The target was a metal-dependent hydrolase from Deinococcus, or possibly a single domain of it, and the binder was a nanobody of 118 residues.

Target sequence: MTRGELLVTVKRQERAETVVTRWMRQRAAAVLTERMQVCLERVAPFSIQHDGAFQLRRMTTRWGSCTRGGRLIFNPLLVQAPKDCIDYVLIHELCHTRDFGHSSSYYALLGRILPGWKQLRSRLNRVVEMTHHVSPG

Starting nanobody: QVQLVESGGGLVQPGGSLRLSCVASGFTISDYSMNWFRQAPGKEREFVAGVFVNGGSTYYADSVKGRFTVSRDDAKNTVYLQMNSLKPEDTGVYYCKRTVPGSPDELWGQGTQVTVSS

Modelled complex:
């Protein structure tokens, strides 16, 4: 609990966070690849065509994003959420590859693919509150 | 040098078939998701078919589902696209793509031309 303990803890925490971050990224890539297969099958009837490629990026306020060119980006911490919440985020971003600029049209599409999406969003928001203070620091 | 080389394109009549090959060198395809894209003149590249890493599922664009089959042969380090019941709309340059899960890294082949014309 002394200052010496804090210095040793910070040094160990930095290396442990690096190793954990590498493990978490490898884990996230594997989990999200598996869930992407499921989600691509689910969105296919709605004319959403995507190769399933994505990159991982730590983001402080988002679980996922879609660039204008259709590149998908996910927070590696997303894999700590329940499976149905993970699928919600994947489908949310996949929908943006087809309906990027129309808010009402977008939610109509999302609602057809995932009728219970509002409940999933609410549950995911509670997960964010629980993990909000996890920072790479 | 890592690279992907596509082959098997050509001129074919509507209703015909072609089998495309994508041979990888400098890496082992078993560790990657492998995809086919195509590009018609004046259009953006579009996704056609893919096979996920580690014997994962195959998936297809709606326009080719039921007509095209993607497969892999790890012993030959090769991905195939069997194209049946070809239509003029299938005309374009077909590209093989390697995807690294969770990474922005992309590797593309140079493409092979498929022309479906009566």
């Amino acid at each position: 609990m002394t200052r010496g303990e804090l210095l040793v803890t910070v040094k160990r925490q930095e290396r442990a966070e690096t190793v954990v971050t590498r493990w978490m990224r490898q884990r996230a890539a594997a989990v999200l690849t598996e869930r992407m297969q499921v989600c691509l099958e689910r969105v296919a009837p709605f004319s959403i065509q995507h190769d399933g490629a994505f990159q991982l990026r730590r983001m402080t306020t988002r679980w996922g994003s879609c660039t204008r060119g259709g590149r998908l980006i996910f927070n590696p911490l997303l894999v700590q959420a329940p499976k149905d919440c993970i699928d919600y985020v994947l489908i949310h971003e996949l929908c943006h590859t087809r309906d990027f600029g129309h808010s009402s049209s977008y939610y109509a599409l999302l609602g057809r693919i995932l009728p219970g999406w509002k409940q999933l969003r609410s549950r995911l928001n509670r997960v964010v509150e629980m993990t909000h203070h996890v920072s790479p620091g | 040098q890592v690279q992907l080389v596509e082959s098997g394109g050509g001129l074919v009549q509507p209703g015909g078939s072609l089998r495309l090959s994508c041979v990888a060198s400098g890496f082992t395809i078993s560790d990657y998701s492998m995809n086919w894209f195509r590009q018609a003149p004046g259009k953006e590249r579009e996704f056609v078919a893919g096979v996920f890493v580690n014997g994962g599922s195959t998936y297809y664009a709606d326009s080719v589902k039921g007509r095209f089959t993607v497969s892999r042969d790890d012993a030959k380090n090769t991905v195939y696209l069997q194209m049946n019941s070809l239509k003029p709309e299938d005309t374009g340059v077909y590209y093989c793509k390697r995807t690294v899960p969770g990474s922005p890294d992309e590797l593309w082949g140079q493409g092979t031309q498929v022309t479906v014309s009566s």

The site combined a helical surface, including the target's T33, M36, Q37 and L40, with a loop running through H50, D51 and F54 into a strand at Q55 and L56. Numbering is sequential along each chain rather than by an antibody scheme. Every structure and binding effect here was computed by a prediction model, not measured.

## Variant 1: G102N

The first swap was G102N in the nanobody's CDR3, where the glycine's backbone hydrogen-bonded to the backbone of the target's F54 and L56. Built into the starting design, it loosened predicted binding sharply. The model could no longer place the nanobody with confidence. Glycine fits tight spaces and adopts backbone angles that other residues resist, and this pairing may have needed either property.

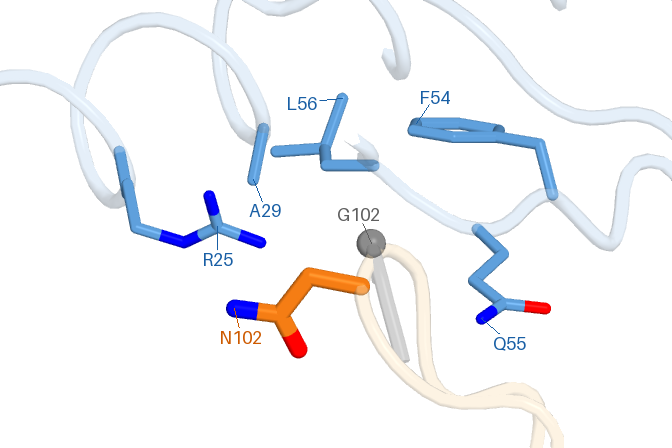
G102N near the target's F54, Q55 and L56, with the old side chain in gray, the new one in orange and target residues in blue. Dashes in these pictures mark polar contacts in a single prediction; some don't hold up in repeat predictions, and the text doesn't count them.

## Variant 2: P101L

P101L replaced a CDR3 proline that grazed the target's A29, T33 and F54. It rendered the nanobody a far weaker predicted binder, with no reliable pose. Proline restricts the backbone, so it may have held neighboring G102 in position.

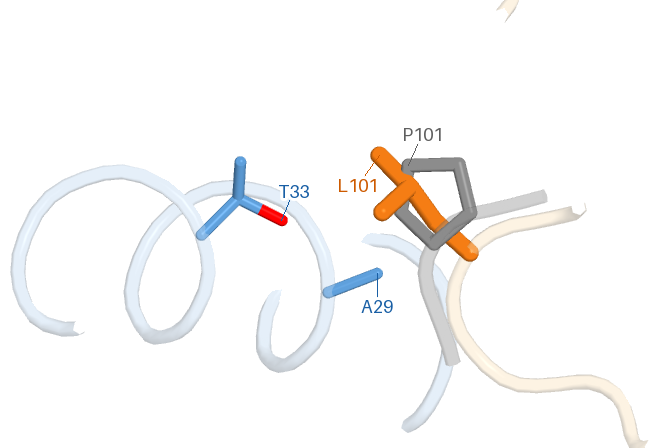
P101L beside the target's A29 and T33.

## Variant 3: S103R

S103R changed a CDR3 serine whose backbone hydrogen-bonded to that of the target's F54. Predicted affinity was badly compromised, and the binding mode became uncertain. Arginine could in principle make the same backbone bond, which suggests that its bulk or charge was the problem.

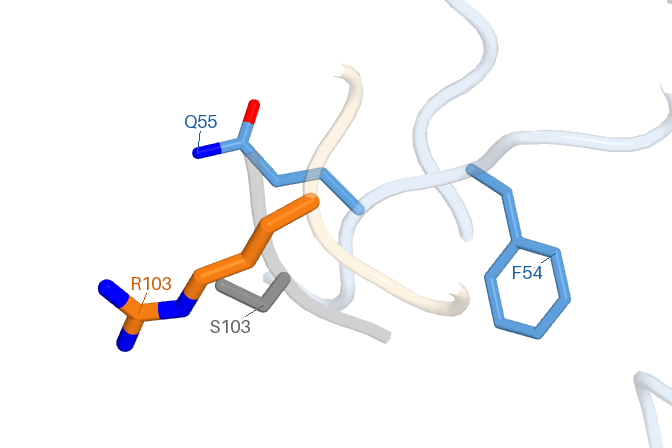
S103R beside the target's F54 and Q55.

## Variant 4: N35V and S103K

N35V removed a CDR1 asparagine that brushed the target's D51, while S103K replaced the serine paired with the target's F54. Together they loosened modelled binding greatly, leaving no dependable pose. Lysine is long and positive like arginine, but N35V may also have contributed.

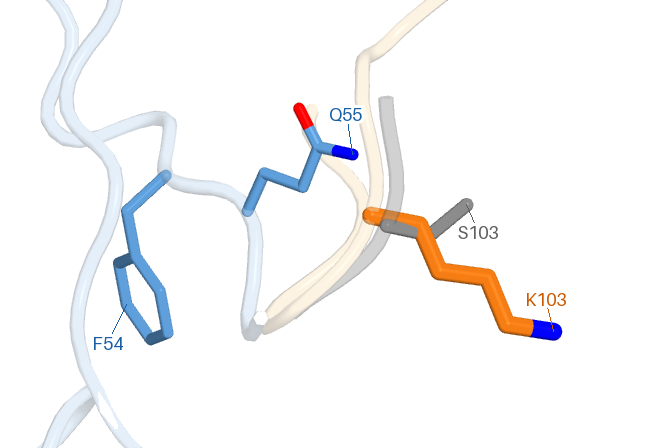
S103K with the target's F54 and Q55.

## Variant 5: V53Y and Y59G

Both swaps were in CDR2. The nanobody's V53 lightly touched the target's T33, while its Y59 lay against the target's L40 and D51 and hydrogen-bonded to the D51 backbone. The pair made for a much weaker predicted binder that could not be placed reliably. Losing one tyrosine's contacts or crowding in another could explain it.

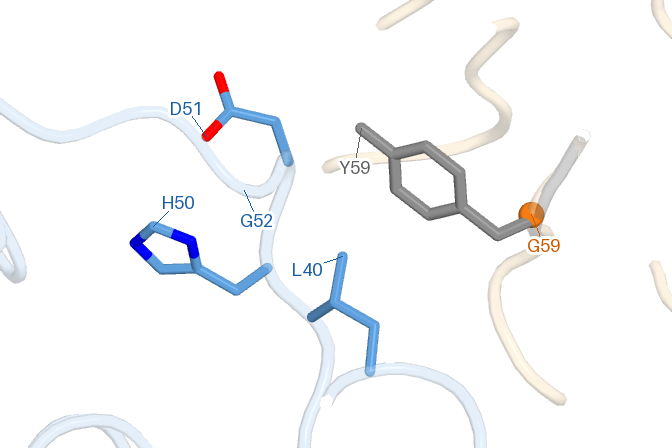
Y59G, laid onto the earlier design's pose, near the target's L40, H50 and D51.

## Variant 6: Y59L, P101I and E106N

This variant combined Y59L, at the contact with the target's L40 and D51, with P101I, near its F54, and E106N, at a CDR3 glutamate that just reached its R71. Expected affinity fell steeply, and no convincing pose emerged. Leucine's side chain cannot hydrogen-bond and isoleucine lacks proline's rigidity, but no swap could be singled out.

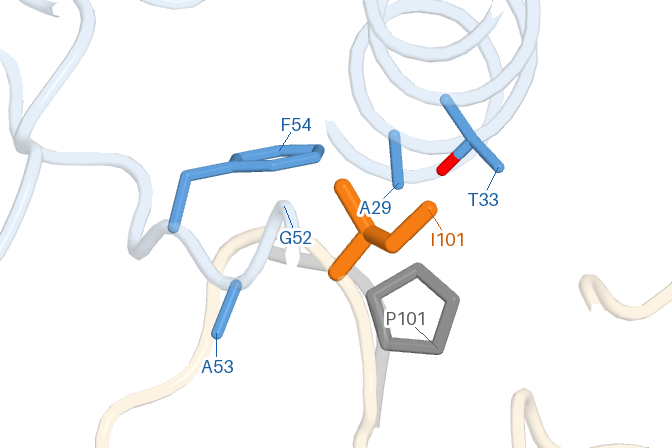
P101I, laid onto the earlier design's pose, near the target's A29, T33 and F54.

## Variant 7: P101V and G102I

P101V and G102I replaced the proline skimming the target's helix and the glycine paired with its F54 and L56. They loosened predicted binding drastically, and the pose was unresolved. Adjacent branched side chains probably suited this close backbone approach poorly.

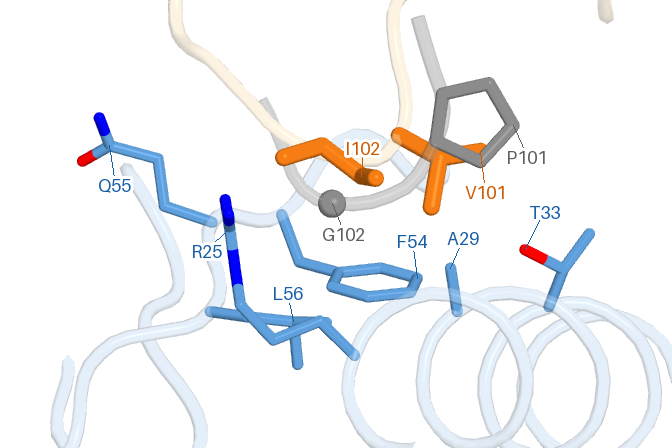
P101V and G102I among the target's A29, T33, F54 and L56.

## Variant 8: Y59F and K97G

Y59F removed the hydroxyl from the tyrosine bonded to the target's D51 backbone, and K97G removed a CDR3 lysine that formed a salt bridge with the same aspartate. The nanobody became a far poorer predicted binder, without a trustworthy pose. Stripping polar partners from D51 was a plausible cause, though the swaps' shares were unknown.

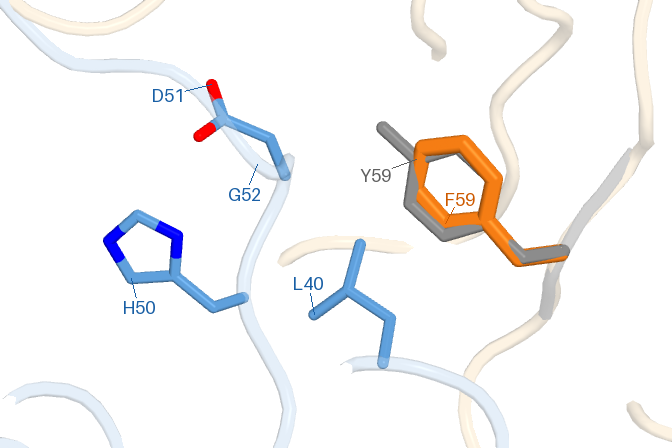
Y59F, laid onto the earlier design's pose, beside the target's L40 and D51.

## Variant 9: S57Q, Y59K and S103L

S57Q changed a CDR2 serine that hydrogen-bonded to the target's Q37 through both backbone and side chain. With it came Y59K, facing the target's L40 and D51, and S103L, facing its F54. Predicted affinity was severely compromised, and the model settled on no clear placement. The swaps may have disturbed helix, loop and strand contacts at once.

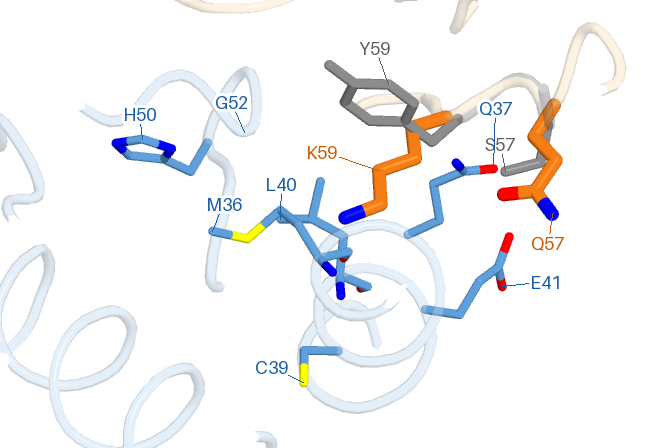
Y59K and S57Q, laid onto the earlier design's pose, near the target's Q37, L40 and H50.

## Variant 10: Y59L and P101R

Y59L again replaced the tyrosine against the target's L40 and D51, this time with P101R at the proline near its A29 and T33. The combination greatly loosened computed binding and left the pose in doubt. Losing the proline might have been enough, given P101L, so leucine's role remained unclear.

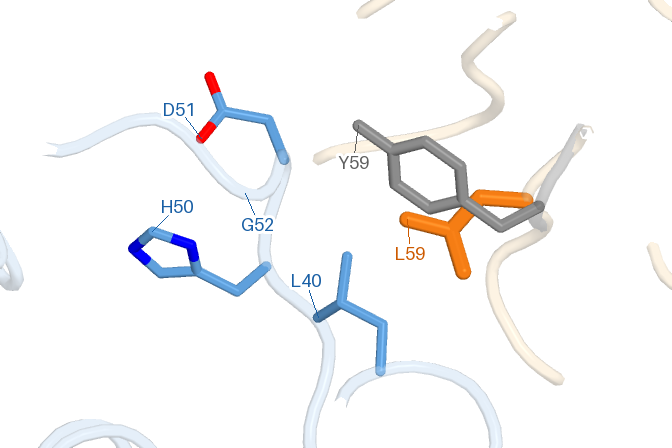
Y59L, laid onto the earlier design's pose, near the target's L40, H50 and D51.

## Variant 11: D31T

D31T changed a CDR1 aspartate that had no lasting contact with the target. It rendered the nanobody a stronger predicted binder and was carried forward as the best design so far. The threonine made no stable contact either, so the contacts did not explain the gain.

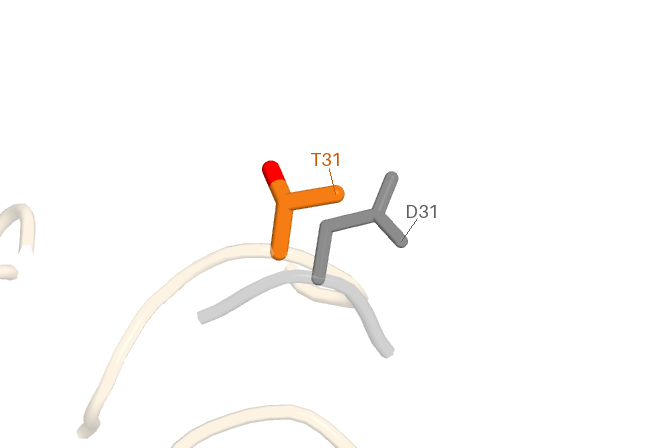
D31T, with no target residue close enough to be drawn.

## Variant 12: Y59N and V100R

Y59N replaced the tyrosine against the target's L40 and D51, and V100R replaced a CDR3 valine that grazed its F54. Predicted affinity improved over the D31T design, and both swaps were kept.

The nanobody's N59 gave up the tyrosine's packing and hydrogen-bonded to the backbone of the target's H50 instead, while R100 still only grazed F54. Either swap could have driven the gain, but the ring at 59 was evidently dispensable here, perhaps because asparagine could also grip the loop's backbone.

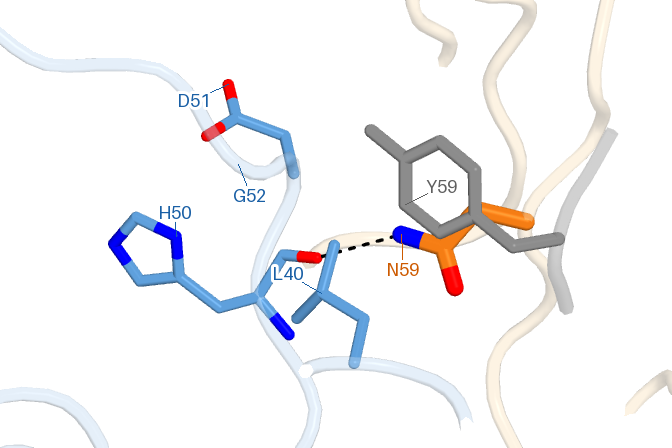
Y59N beside the target's L40, H50 and D51.

## Variant 13: G102A

G102A added just a methyl group to the glycine paired with the target's F54 and L56. Introduced into the best design so far, it loosened predicted binding sharply, and no reliable pose remained. With even alanine disfavored, the position appeared to need glycine's tiny size or backbone freedom.

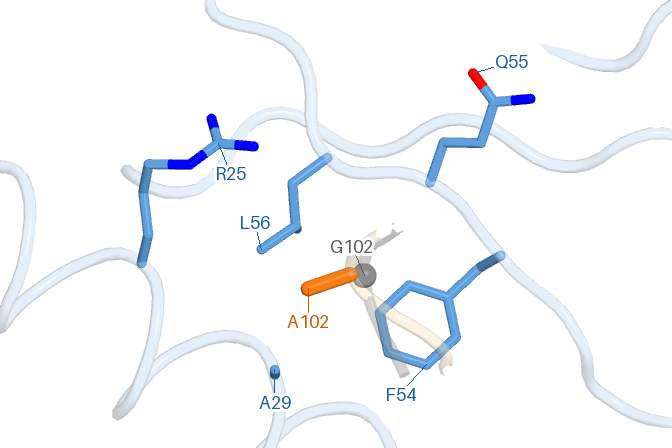
G102A, laid onto the earlier design's pose, near the target's A29, F54 and L56.

## Variant 14: K97Y and G102V

K97Y replaced the lysine bridging to the target's D51, and G102V replaced the glycine bonded to its F54 and L56. They made the nanobody a far weaker predicted binder, with an uncertain placement. The lost charge may have mattered, but the single swaps at 102 suggested that valine alone could account for this.

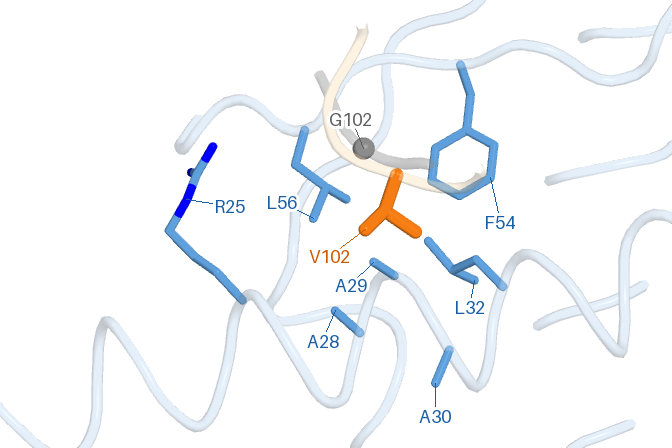
G102V, laid onto the earlier design's pose, near the target's A29, L32, F54 and L56.

## Variant 15: N59Y, P101F and G102A

N59Y reverted the asparagine bonded to the target's H50, while P101F and G102A changed the CDR3 pair beside its F54. Expected affinity was heavily compromised, and the model found no convincing arrangement. G102A had done as much on its own, so this said little about the other swaps.

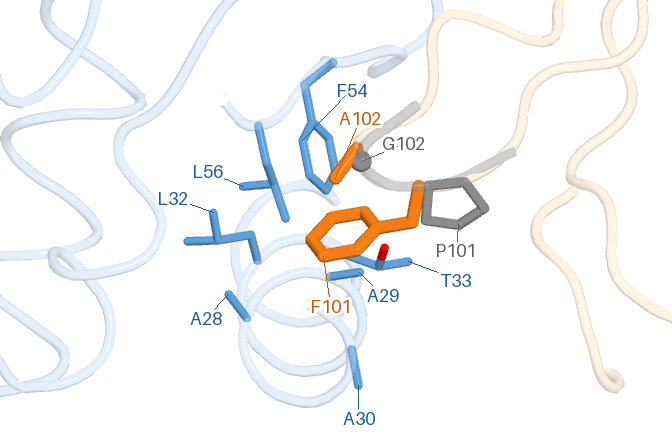
P101F and G102A, laid onto the earlier design's pose, near the target's A29, T33, F54 and L56.

## Variant 16: S33T, N59Y and K97R

S33T changed a CDR1 serine with no lasting target contact, N59Y replaced the asparagine bonded to the target's H50, and K97R replaced the lysine bridging to its D51. Built into the best design so far, they tightened predicted binding, and all were kept.

The nanobody's Y59 rested against the target's L40, D51 and G52 and regained its hydrogen bond to the D51 backbone. R97 preserved the salt bridge, and the new threonine stayed out of steady contact. Elsewhere, the nanobody's N35 went from touching D51 to hydrogen-bonding with its backbone, and its F52 gained contact with the target's G52. A closer fit around this loop may explain the gain, though no single swap could be credited.

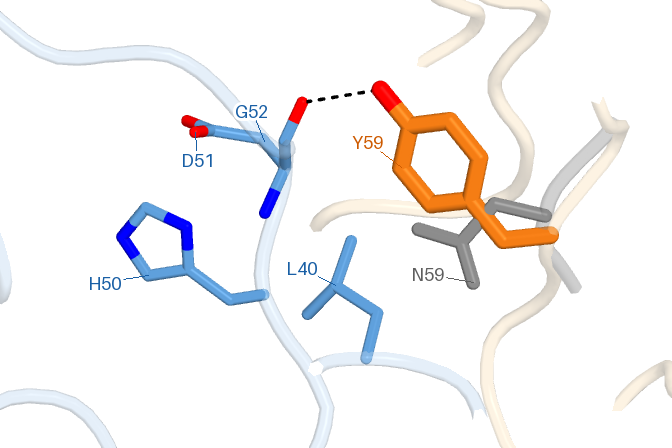
N59Y beside the target's L40, H50, D51 and G52.

## The final design

Variant 16 was the best overall, with a confidently modelled interface and far better predicted binding than the start. It carried D31T, S33T, K97R and V100R, with position 59 back at tyrosine.

Final nanobody: QVQLVESGGGLVQPGGSLRLSCVASGFTISTYTMNWFRQAPGKEREFVAGVFVNGGSTYYADSVKGRFTVSRDDAKNTVYLQMNSLKPEDTGVYYCRRTRPGSPDELWGQGTQVTVSS

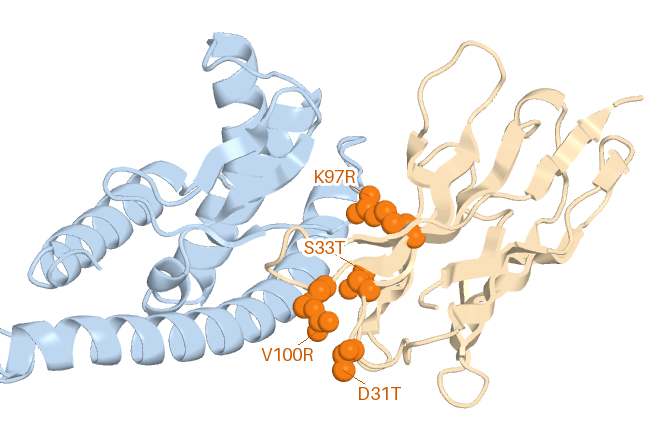
The whole final complex, with the target in pale blue, the nanobody in pale orange and side chains that differ from the start as orange spheres.

The predictions favored surrounding the target's D51 with a positive lysine or arginine at nanobody position 97, hydrogen-bond donors at 35 and 59, and the framework rings of F37 and F47. Tyrosine and asparagine at 59 both appeared in improved designs, each bonding to the target loop's backbone. Against the helix, the models used the nanobody's aromatic F52 for packing and its small, polar S57 to bond with the target's Q37, although neither was tested alone.

The clearest preference was for keeping the nanobody's P101, G102 and S103, a rigid, compact stretch whose glycine and serine paired with the target's backbone at F54 and L56. The predictions argued against any side chain at 102, replacing the proline at 101, and long side chains at 103. Removing the charge at 97 also looked unfavorable, though it was only tried alongside other swaps.